The starting design is a 90-residue minibinder modelled against a CHAP domain-containing protein from unclassified Snodgrassella.

Target sequence: MFDDSIPDGNLNPKRNLLQFHNGSPTKPQVDDIIVLGWSKYGHVAIISKVTDNDIEIVQQNPGPTASSRATFPLIYKDGLWKIDSFRVLGYLRKR

Starting design: GLTIDVYHYVSLLDDGRLSVQVAVETEDEYGNYQFSQLAYYIDERDYRRDGDRFRFDLTVDVVFVDSNGNRIPITIDLEIDAVPGVEYPN

Modelled complex:
């Protein structure tokens, strides 16, 4: 799903989407697909909102008491944008 | 049965709250696999700090759907003792 060898802004050919590593100089934006590096399958969600300090995602399978939406802190430091959560590989974007 | 794996990751926000990410992986004996990632905020009044470690309780509710379509609720009570930016368990 996510290929560490693809430089930021370049095409991921398996997904036909531009790929950005977490910690990219390119800010995450609405409609990007966040990619999470969990063990058995890659896990993805859609970025639904972006501010300077956080992102909101929409998940496919939330539990009954959990929102389908979750908020992750977003950190800008030294010219780089980091989604501050575990195992965030990066984000994919339509060409 | 049902295998349940739970992970957590804590961030300290500029306003003093914690941002808590919880991931839950579930798999039954037939190989049915589910994944949930949940986010919580913990207000400063609800956690204790000791140096770089933060302690708080958190209850996580998820639902496992078995191969027959039955919805099985799972409640996980966590006593978290965490350093921000560190994945748990480690």

The binder meets the target mainly through its first three strands. Its Y7, A23 and F35 gather around target W38, Y9 and S11 hydrogen-bond to target D84, and Q21 lies against target F72 and F86. Binder E27 and E87 form salt bridges with target K40 and R87, respectively. All structures and binding outcomes here are computed, not measured.

## Design 1: Y7M, A39V

Binder Y7, on strand 1, rests against target W38 and F86, and A39, on strand 3, against target A70. Changing both makes little difference to predicted binding.

M7 keeps the same partners, while V39 only grazes target A70 and F72. Binder Q21 moves its hydrogen bonding from target T71 to D84, S85 and F86. Methionine may supply enough nonpolar surface to replace the ring. The starting sequence remains the working design.

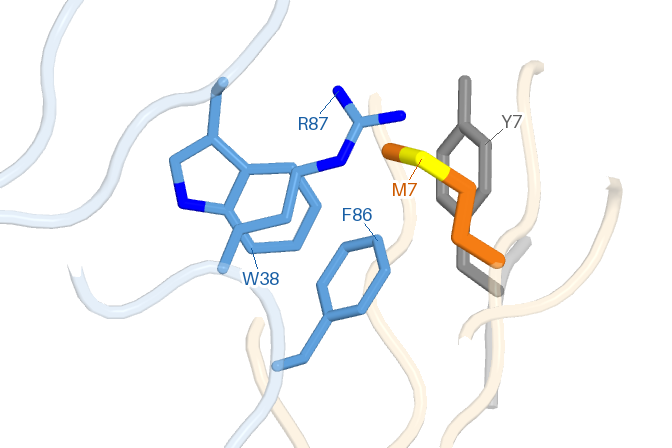
Y7M beside target W38, F86 and R87, with the old side chain gray, the new one orange and target residues blue. Each close-up shows one of several predicted models, with close polar atoms joined by dashes; some don't hold up in repeat predictions, and the text doesn't count them.

## Design 2: Y41H, E87R

Binder Y41, on strand 3, brushes target T71, and loop residue E87 touches target F86 and pairs with target R87. Once both changes are in, predicted affinity is lower.

No reliable pose emerges, and the pair is dropped. Facing one arginine with another plausibly turns attraction into repulsion, though Y41H may contribute.

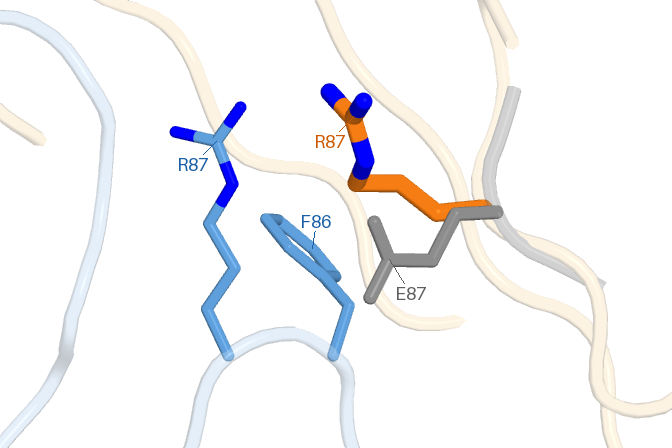
Binder E87R beside target F86 and R87.

## Design 3: Y33F, Q37E

On strand 3, Y33 contacts target K40 and Y41 and hydrogen-bonds to H43. Binder Q37 hydrogen-bonds to target W38 and S85 and, through its backbone, Q59. This variant of the working design is a weaker predicted binder.

Its placement is uncertain, and it is set aside. Either losing the hydroxyl or adding charge near aromatic residues could be responsible.

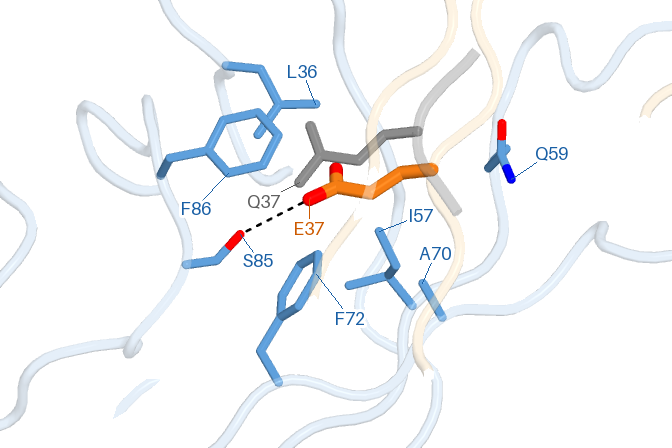
Q37E among target L36, Q59, F72, S85 and F86.

## Design 4: Q21L

Q21, on strand 2, touches target F72 and F86 and hydrogen-bonds to the T71 backbone. Leucine leaves modelled binding about the same.

The pose shifts: L21 retains only target F72, while binder S11 leaves target D84 for P73, and binder L13 and S19 move to target T71. Gains and losses may cancel. The change is not kept.

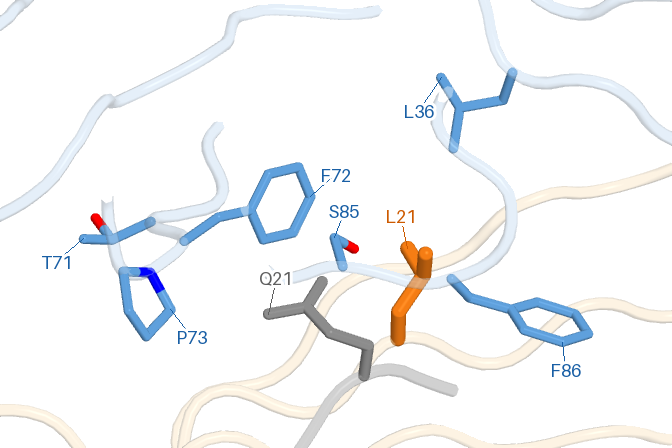
Q21L near target T71, F72, P73 and F86.

## Design 5: Q37M

Binder Q37 offers a polar amide to target W38 and S85. With methionine in its place, predicted affinity is higher.

M37 preserves the backbone bond to target Q59 and settles against F72 and F86. Binder F35 also reaches target L36, and A39 reaches target T71, although Q21 loses its hold on target T71 and F86. A flexible, nonpolar chain probably suits these aromatic surroundings better than an amide. Q37M enters the working design.

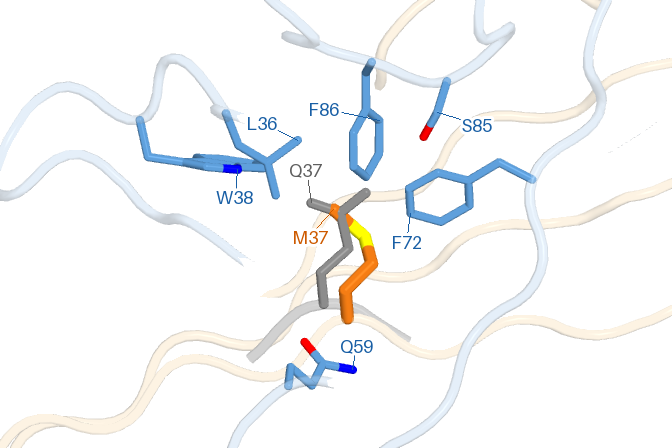
Q37M among target W38, Q59, F72 and F86.

## Design 6: Y9F, A39L, E87W

Y9, on strand 1, hydrogen-bonds to target D84 and lies along D84, S85 and F86. Binder A39 touches target A70 and T71, and E87 pairs with target R87. The triple variant is expected to bind far more weakly.

It has no dependable pose and is discarded. Removing a hydroxyl and a salt bridge while adding bulk gives several possible causes.

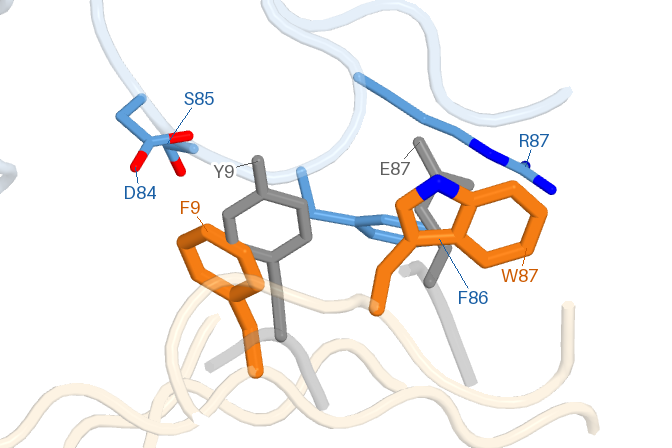
Y9F and E87W beside target D84, S85, F86 and R87.

## Design 7: H8N

H8, on strand 1, only skims target F86. Asparagine has essentially no effect on predicted binding.

N8 is just as marginal, probably because side chains alternate along a strand and its neighbours Y7 and Y9 occupy the binding face. H8 stays.

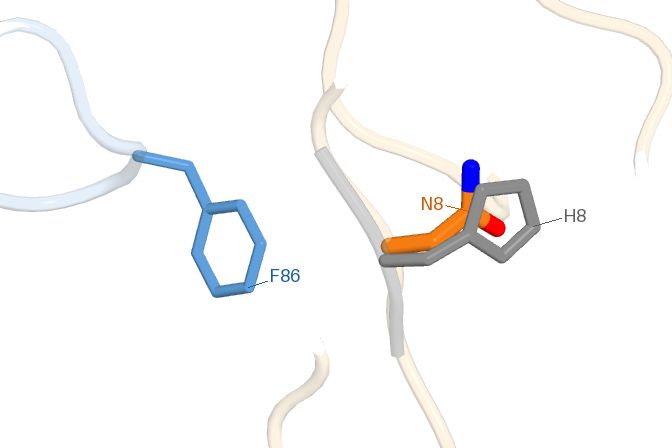
H8N near target F86.

## Design 8: S19R, F35P, M37F

S19, on strand 2, touches target P73. On strand 3, F35 contacts target L36, W38 and H43, and M37 contacts target F72 and F86. Once all three are changed, computed affinity is far lower.

The binder cannot be placed with confidence. Proline may disturb the strand, and the larger residues may crowd the interface, but these effects cannot be separated. None is kept.

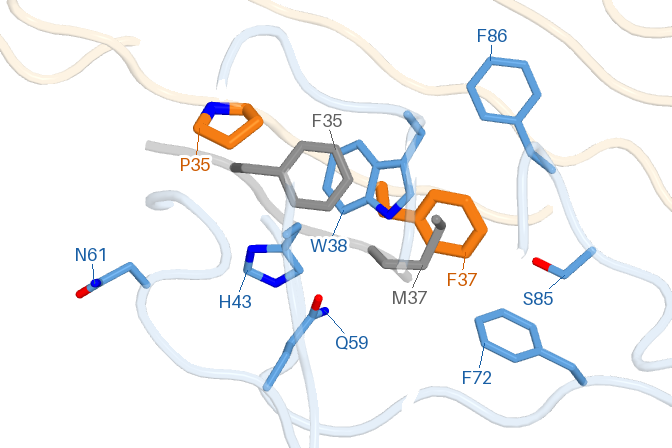
M37F and F35P near target W38, H43, F72 and F86.

## Design 9: R71M

Binder R71, on strand 6, leans on target P64. The methionine variant is predicted to bind about equally well.

M71 makes the same contact, suggesting that the positive charge matters little here. The working design keeps R71.

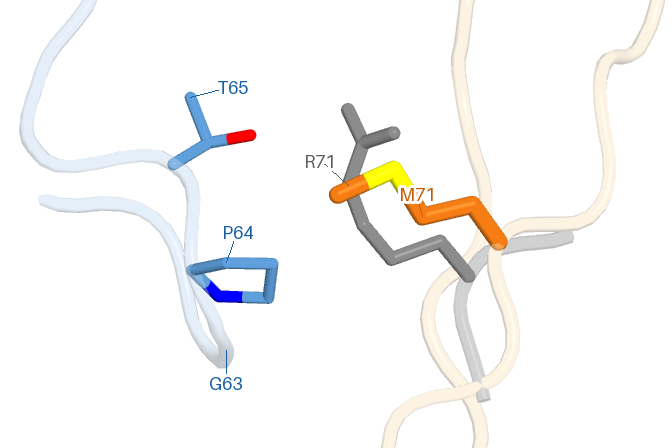
R71M beside target G63, P64 and T65.

## Design 10: Y9A

Binder Y9 covers target D84, S85 and F86 and hydrogen-bonds to D84. Cutting it back to alanine badly hurts predicted binding.

No trustworthy pose remains. This single change suggests that Y9 is an anchor, without showing whether its ring or hydroxyl matters more. Y9 stays.

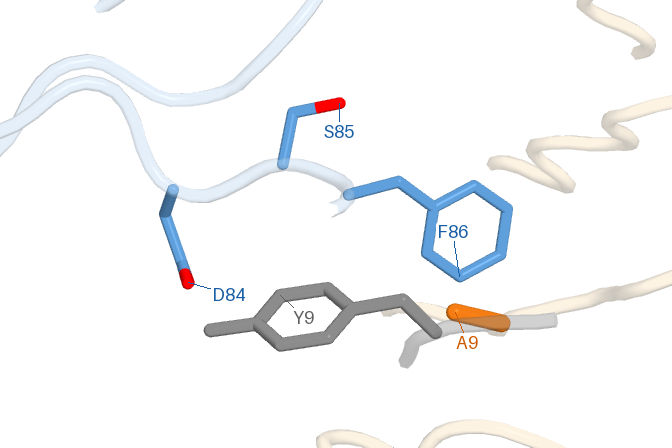
Y9A beside target D84, S85 and F86.

## Design 11: F35E

The ring of binder F35 sits against target L36, W38 and H43. With glutamate there, modelled affinity is lower.

E35 keeps target W38 and H43 and hydrogen-bonds to S39 and H43, while binder E25 also gains contacts. However, target L36 is lost, binder Y7 leaves target W38, and M37 leaves target F86. The new polar bonds apparently do not repay the lost nonpolar contact, and F35 stays.

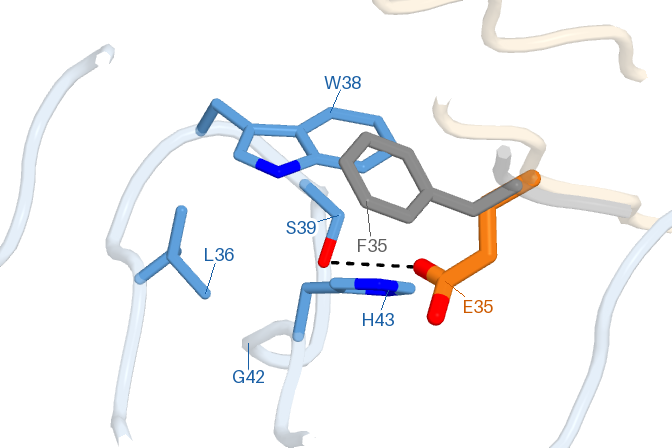
F35E among target L36, W38, S39 and H43.

## Design 12: Q21K, F35M, E87Q

Binder Q21 now touches target F72 and S85, F35 meets target L36, W38 and H43, and E87 pairs with target R87. This variant is a far weaker predicted binder.

Its pose is unresolved, and it is dropped. Losing both the ring and the salt bridge is a plausible cause, though no change is isolated.

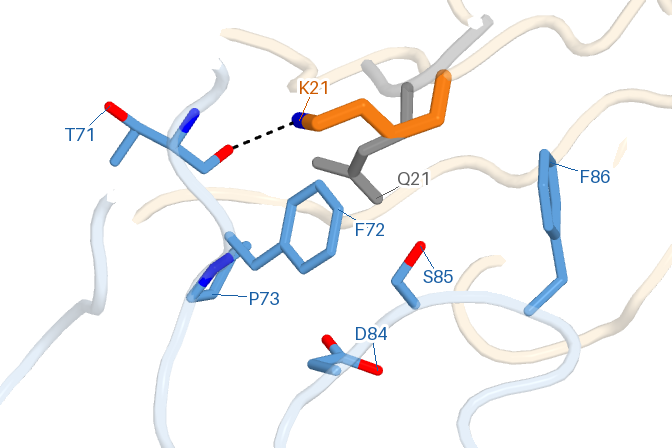
Q21K near target F72, D84, S85 and F86.

## Design 13: M37E

Binder M37 lies against target F72 and F86, with its backbone bonded to Q59. Glutamate hurts predicted binding.

The binder shifts, E37 touches only target W38, and F35 loses target L36. A carboxylate is probably costly to strip of water in this nonpolar spot. M37 stays.

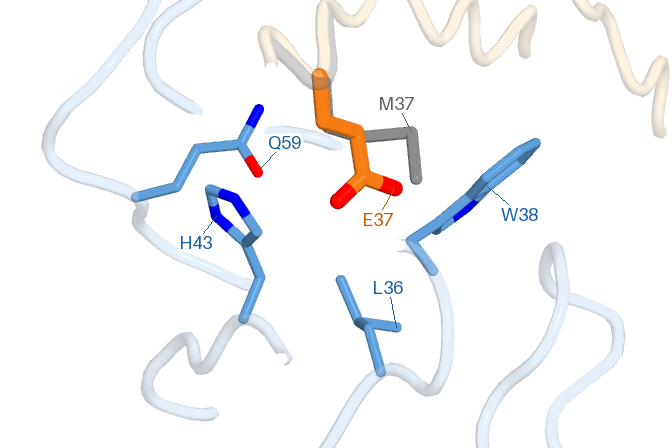
M37E near target L36, W38, H43 and Q59, with the old binder laid onto the new pose.

## Design 14: Y33F, F35L

In the working design, Y33 rests on target Y41, and F35 on target L36, W38 and H43. Once both are changed, expected affinity is lower.

F33 keeps its partner, but L35 no longer reaches target L36. That hints at the smaller leucine as the cause, although the missing hydroxyl cannot be excluded. Neither is kept.

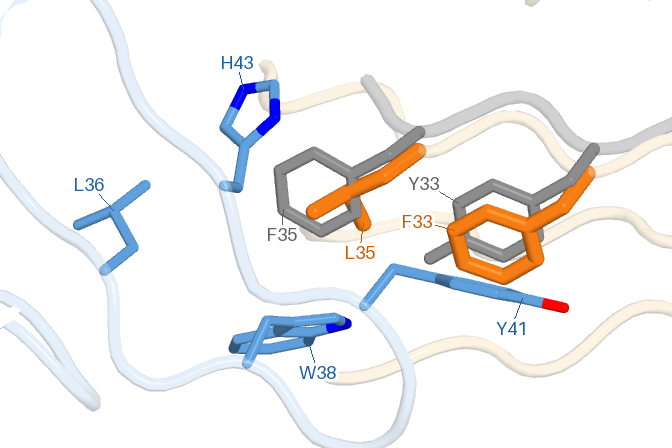
F35L and Y33F beside target L36, W38, Y41 and H43.

## Design 15: F35P, M37E

Together, binder F35 and M37 cover target L36, W38, H43, F72 and F86. The double variant is modelled as a weaker binder.

P35 gives up the ring's contacts and makes a backbone bond to target N61. E37 touches target L36 and Q59, keeping the backbone bond to Q59. Lost contact with the target's aromatic residues likely explains the decline, and the pair is dropped.

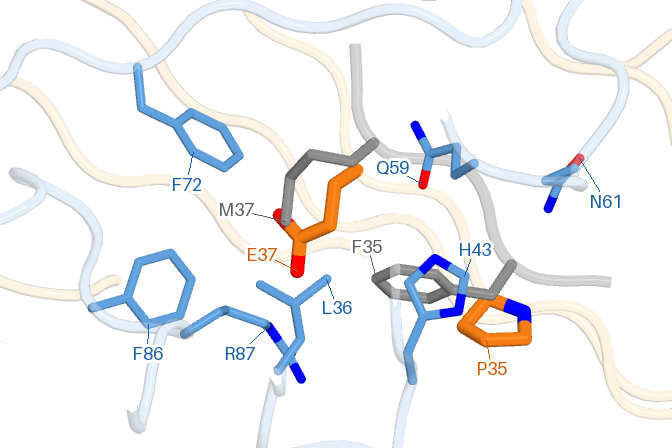
M37E and F35P near target L36, H43, Q59, N61 and F72.

## Design 16: Q21K, V63S

Binder Q21 touches target F72 and S85, while V63, on strand 5, now has no consistent partner. Together the changes help predicted binding.

K21 keeps the same neighbours, S63 meets target P64, and M37 adds target W38, while A39 loses target T71. These small differences do not clearly explain the gain, and no salt bridge appears for the lysine. Both changes are carried forward.

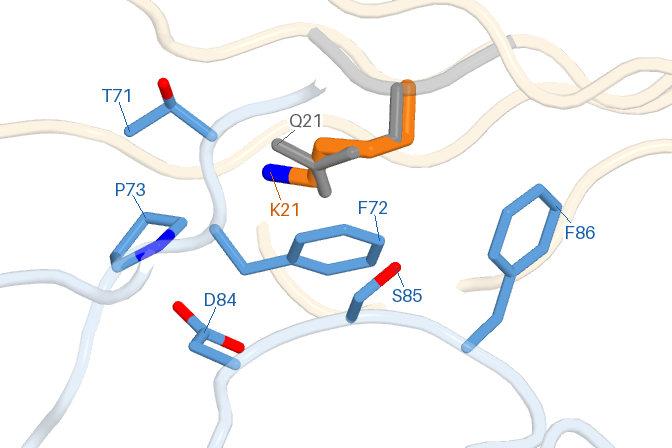
Q21K beside target F72, D84, S85 and F86.

## Design 17: K21F, A39S, S63V

Binder K21 contacts target F72 and S85, A39 contacts target A70, and S63 contacts target P64. With all three changes in, including the return to V63, predicted affinity is higher.

F21 nestles among target A70, F72 and F86. S39 touches target A70 and T71 and hydrogen-bonds to the T71 backbone, while V63 lets go of target P64. Along strand 3, Y33 bonds to target H43, and the backbone bond to target Q59 passes from M37 to F35. Aromatic contact and the serine's bond may both contribute. This becomes the working design.

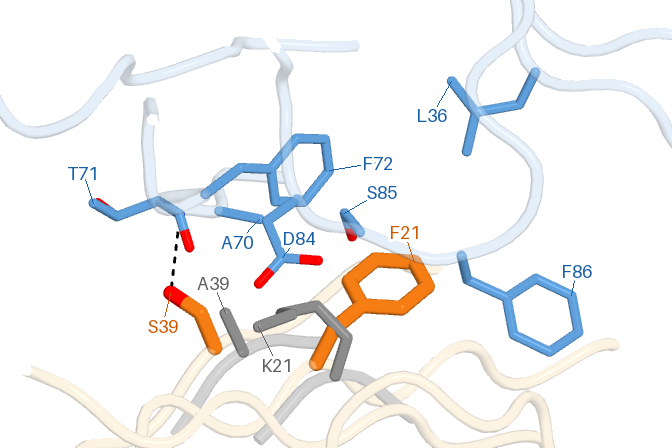
K21F and A39S among target A70, T71, F72 and F86.

## Design 18: Y7F, R71K

Binder Y7 rests against target W38 and F86, and R71 now has no lasting contact. This variant is predicted to be about as effective as the working design.

F7 keeps both partners and K71 stays uninvolved, so the hydroxyl at position 7 appears dispensable. Neither change is adopted.

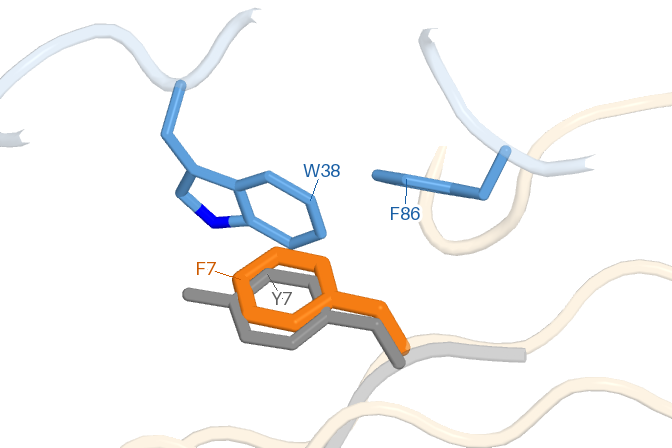
Y7F beside target W38 and F86.

## Design 19: M37I, E87Q

Binder M37 now touches target I57 and Q59, with its backbone bonded to S68. Binder E87 contacts target F86 and holds target R87 by a salt bridge and a bond to its backbone. Changing both sharply hurts predicted binding.

I37 adds target L36 and F72 and bonds through its backbone to Q59, while binder F35 loses that bond. Q87 retains only target F86. The lost charge pair may outweigh the added contact, though the branched isoleucine could also strain the fit. Both are dropped.

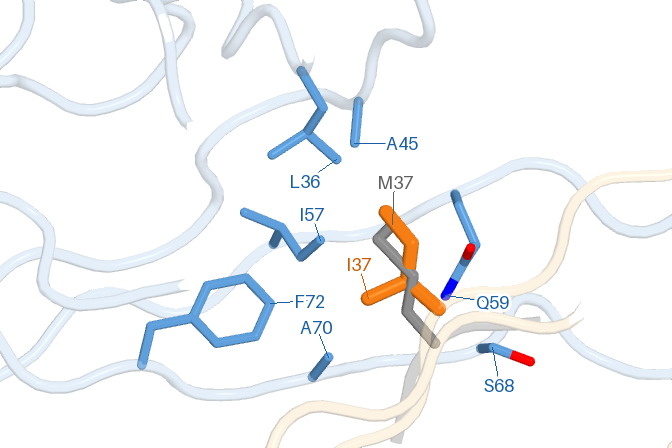
M37I among target L36, I57, Q59, S68 and F72.

## What the predictions favor

Design 17 is the best overall. It differs from the start by Q21F, Q37M and A39S, has a confidently modelled interface, and is predicted to bind far better.

Final design: GLTIDVYHYVSLLDDGRLSVFVAVETEDEYGNYQFSMLSYYIDERDYRRDGDRFRFDLTVDVVFVDSNGNRIPITIDLEIDAVPGVEYPN

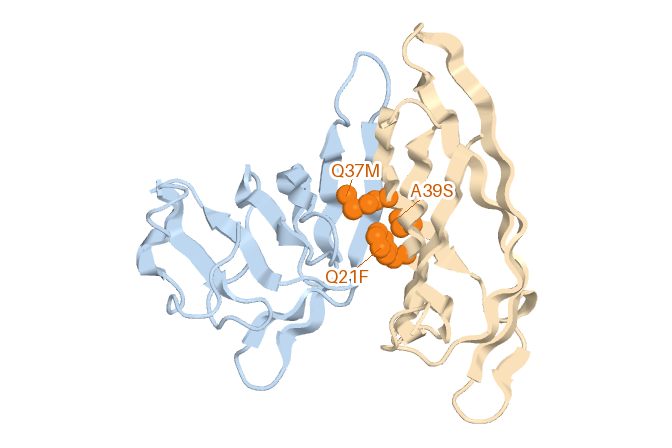
The final complex, with the target pale blue, the binder pale orange and the side chains that differ from the start as orange spheres.

The predictions favor nonpolar coverage of the target surface around W38, F72 and F86. Single changes give the clearest support for tyrosine at binder position 9, bonded to target D84, for phenylalanine over glutamate at 35, and for methionine over glutamine or glutamate at 37. Phenylalanine at 21 and a small hydrogen-bonding serine at 39 are favored as part of a combination.

Around this core, the models keep binder Y33 against target Y41 and H43, and acidic residues at 27 and 87 opposite target K40 and R87. Every design replacing E87 fares worse, though always alongside other changes, and E27 is untested. Binder position 7 appears to accept other sizeable nonpolar side chains, and positions 8 and 71 tolerate the changes tried.

The predictions argue against trimming Y9 or putting negative charge at 35 or 37, and, less directly, against proline in strand 3 or giving up the acid at 87. Extra hydrogen bonds or contacts do not by themselves improve predicted binding when they come at the cost of these interactions.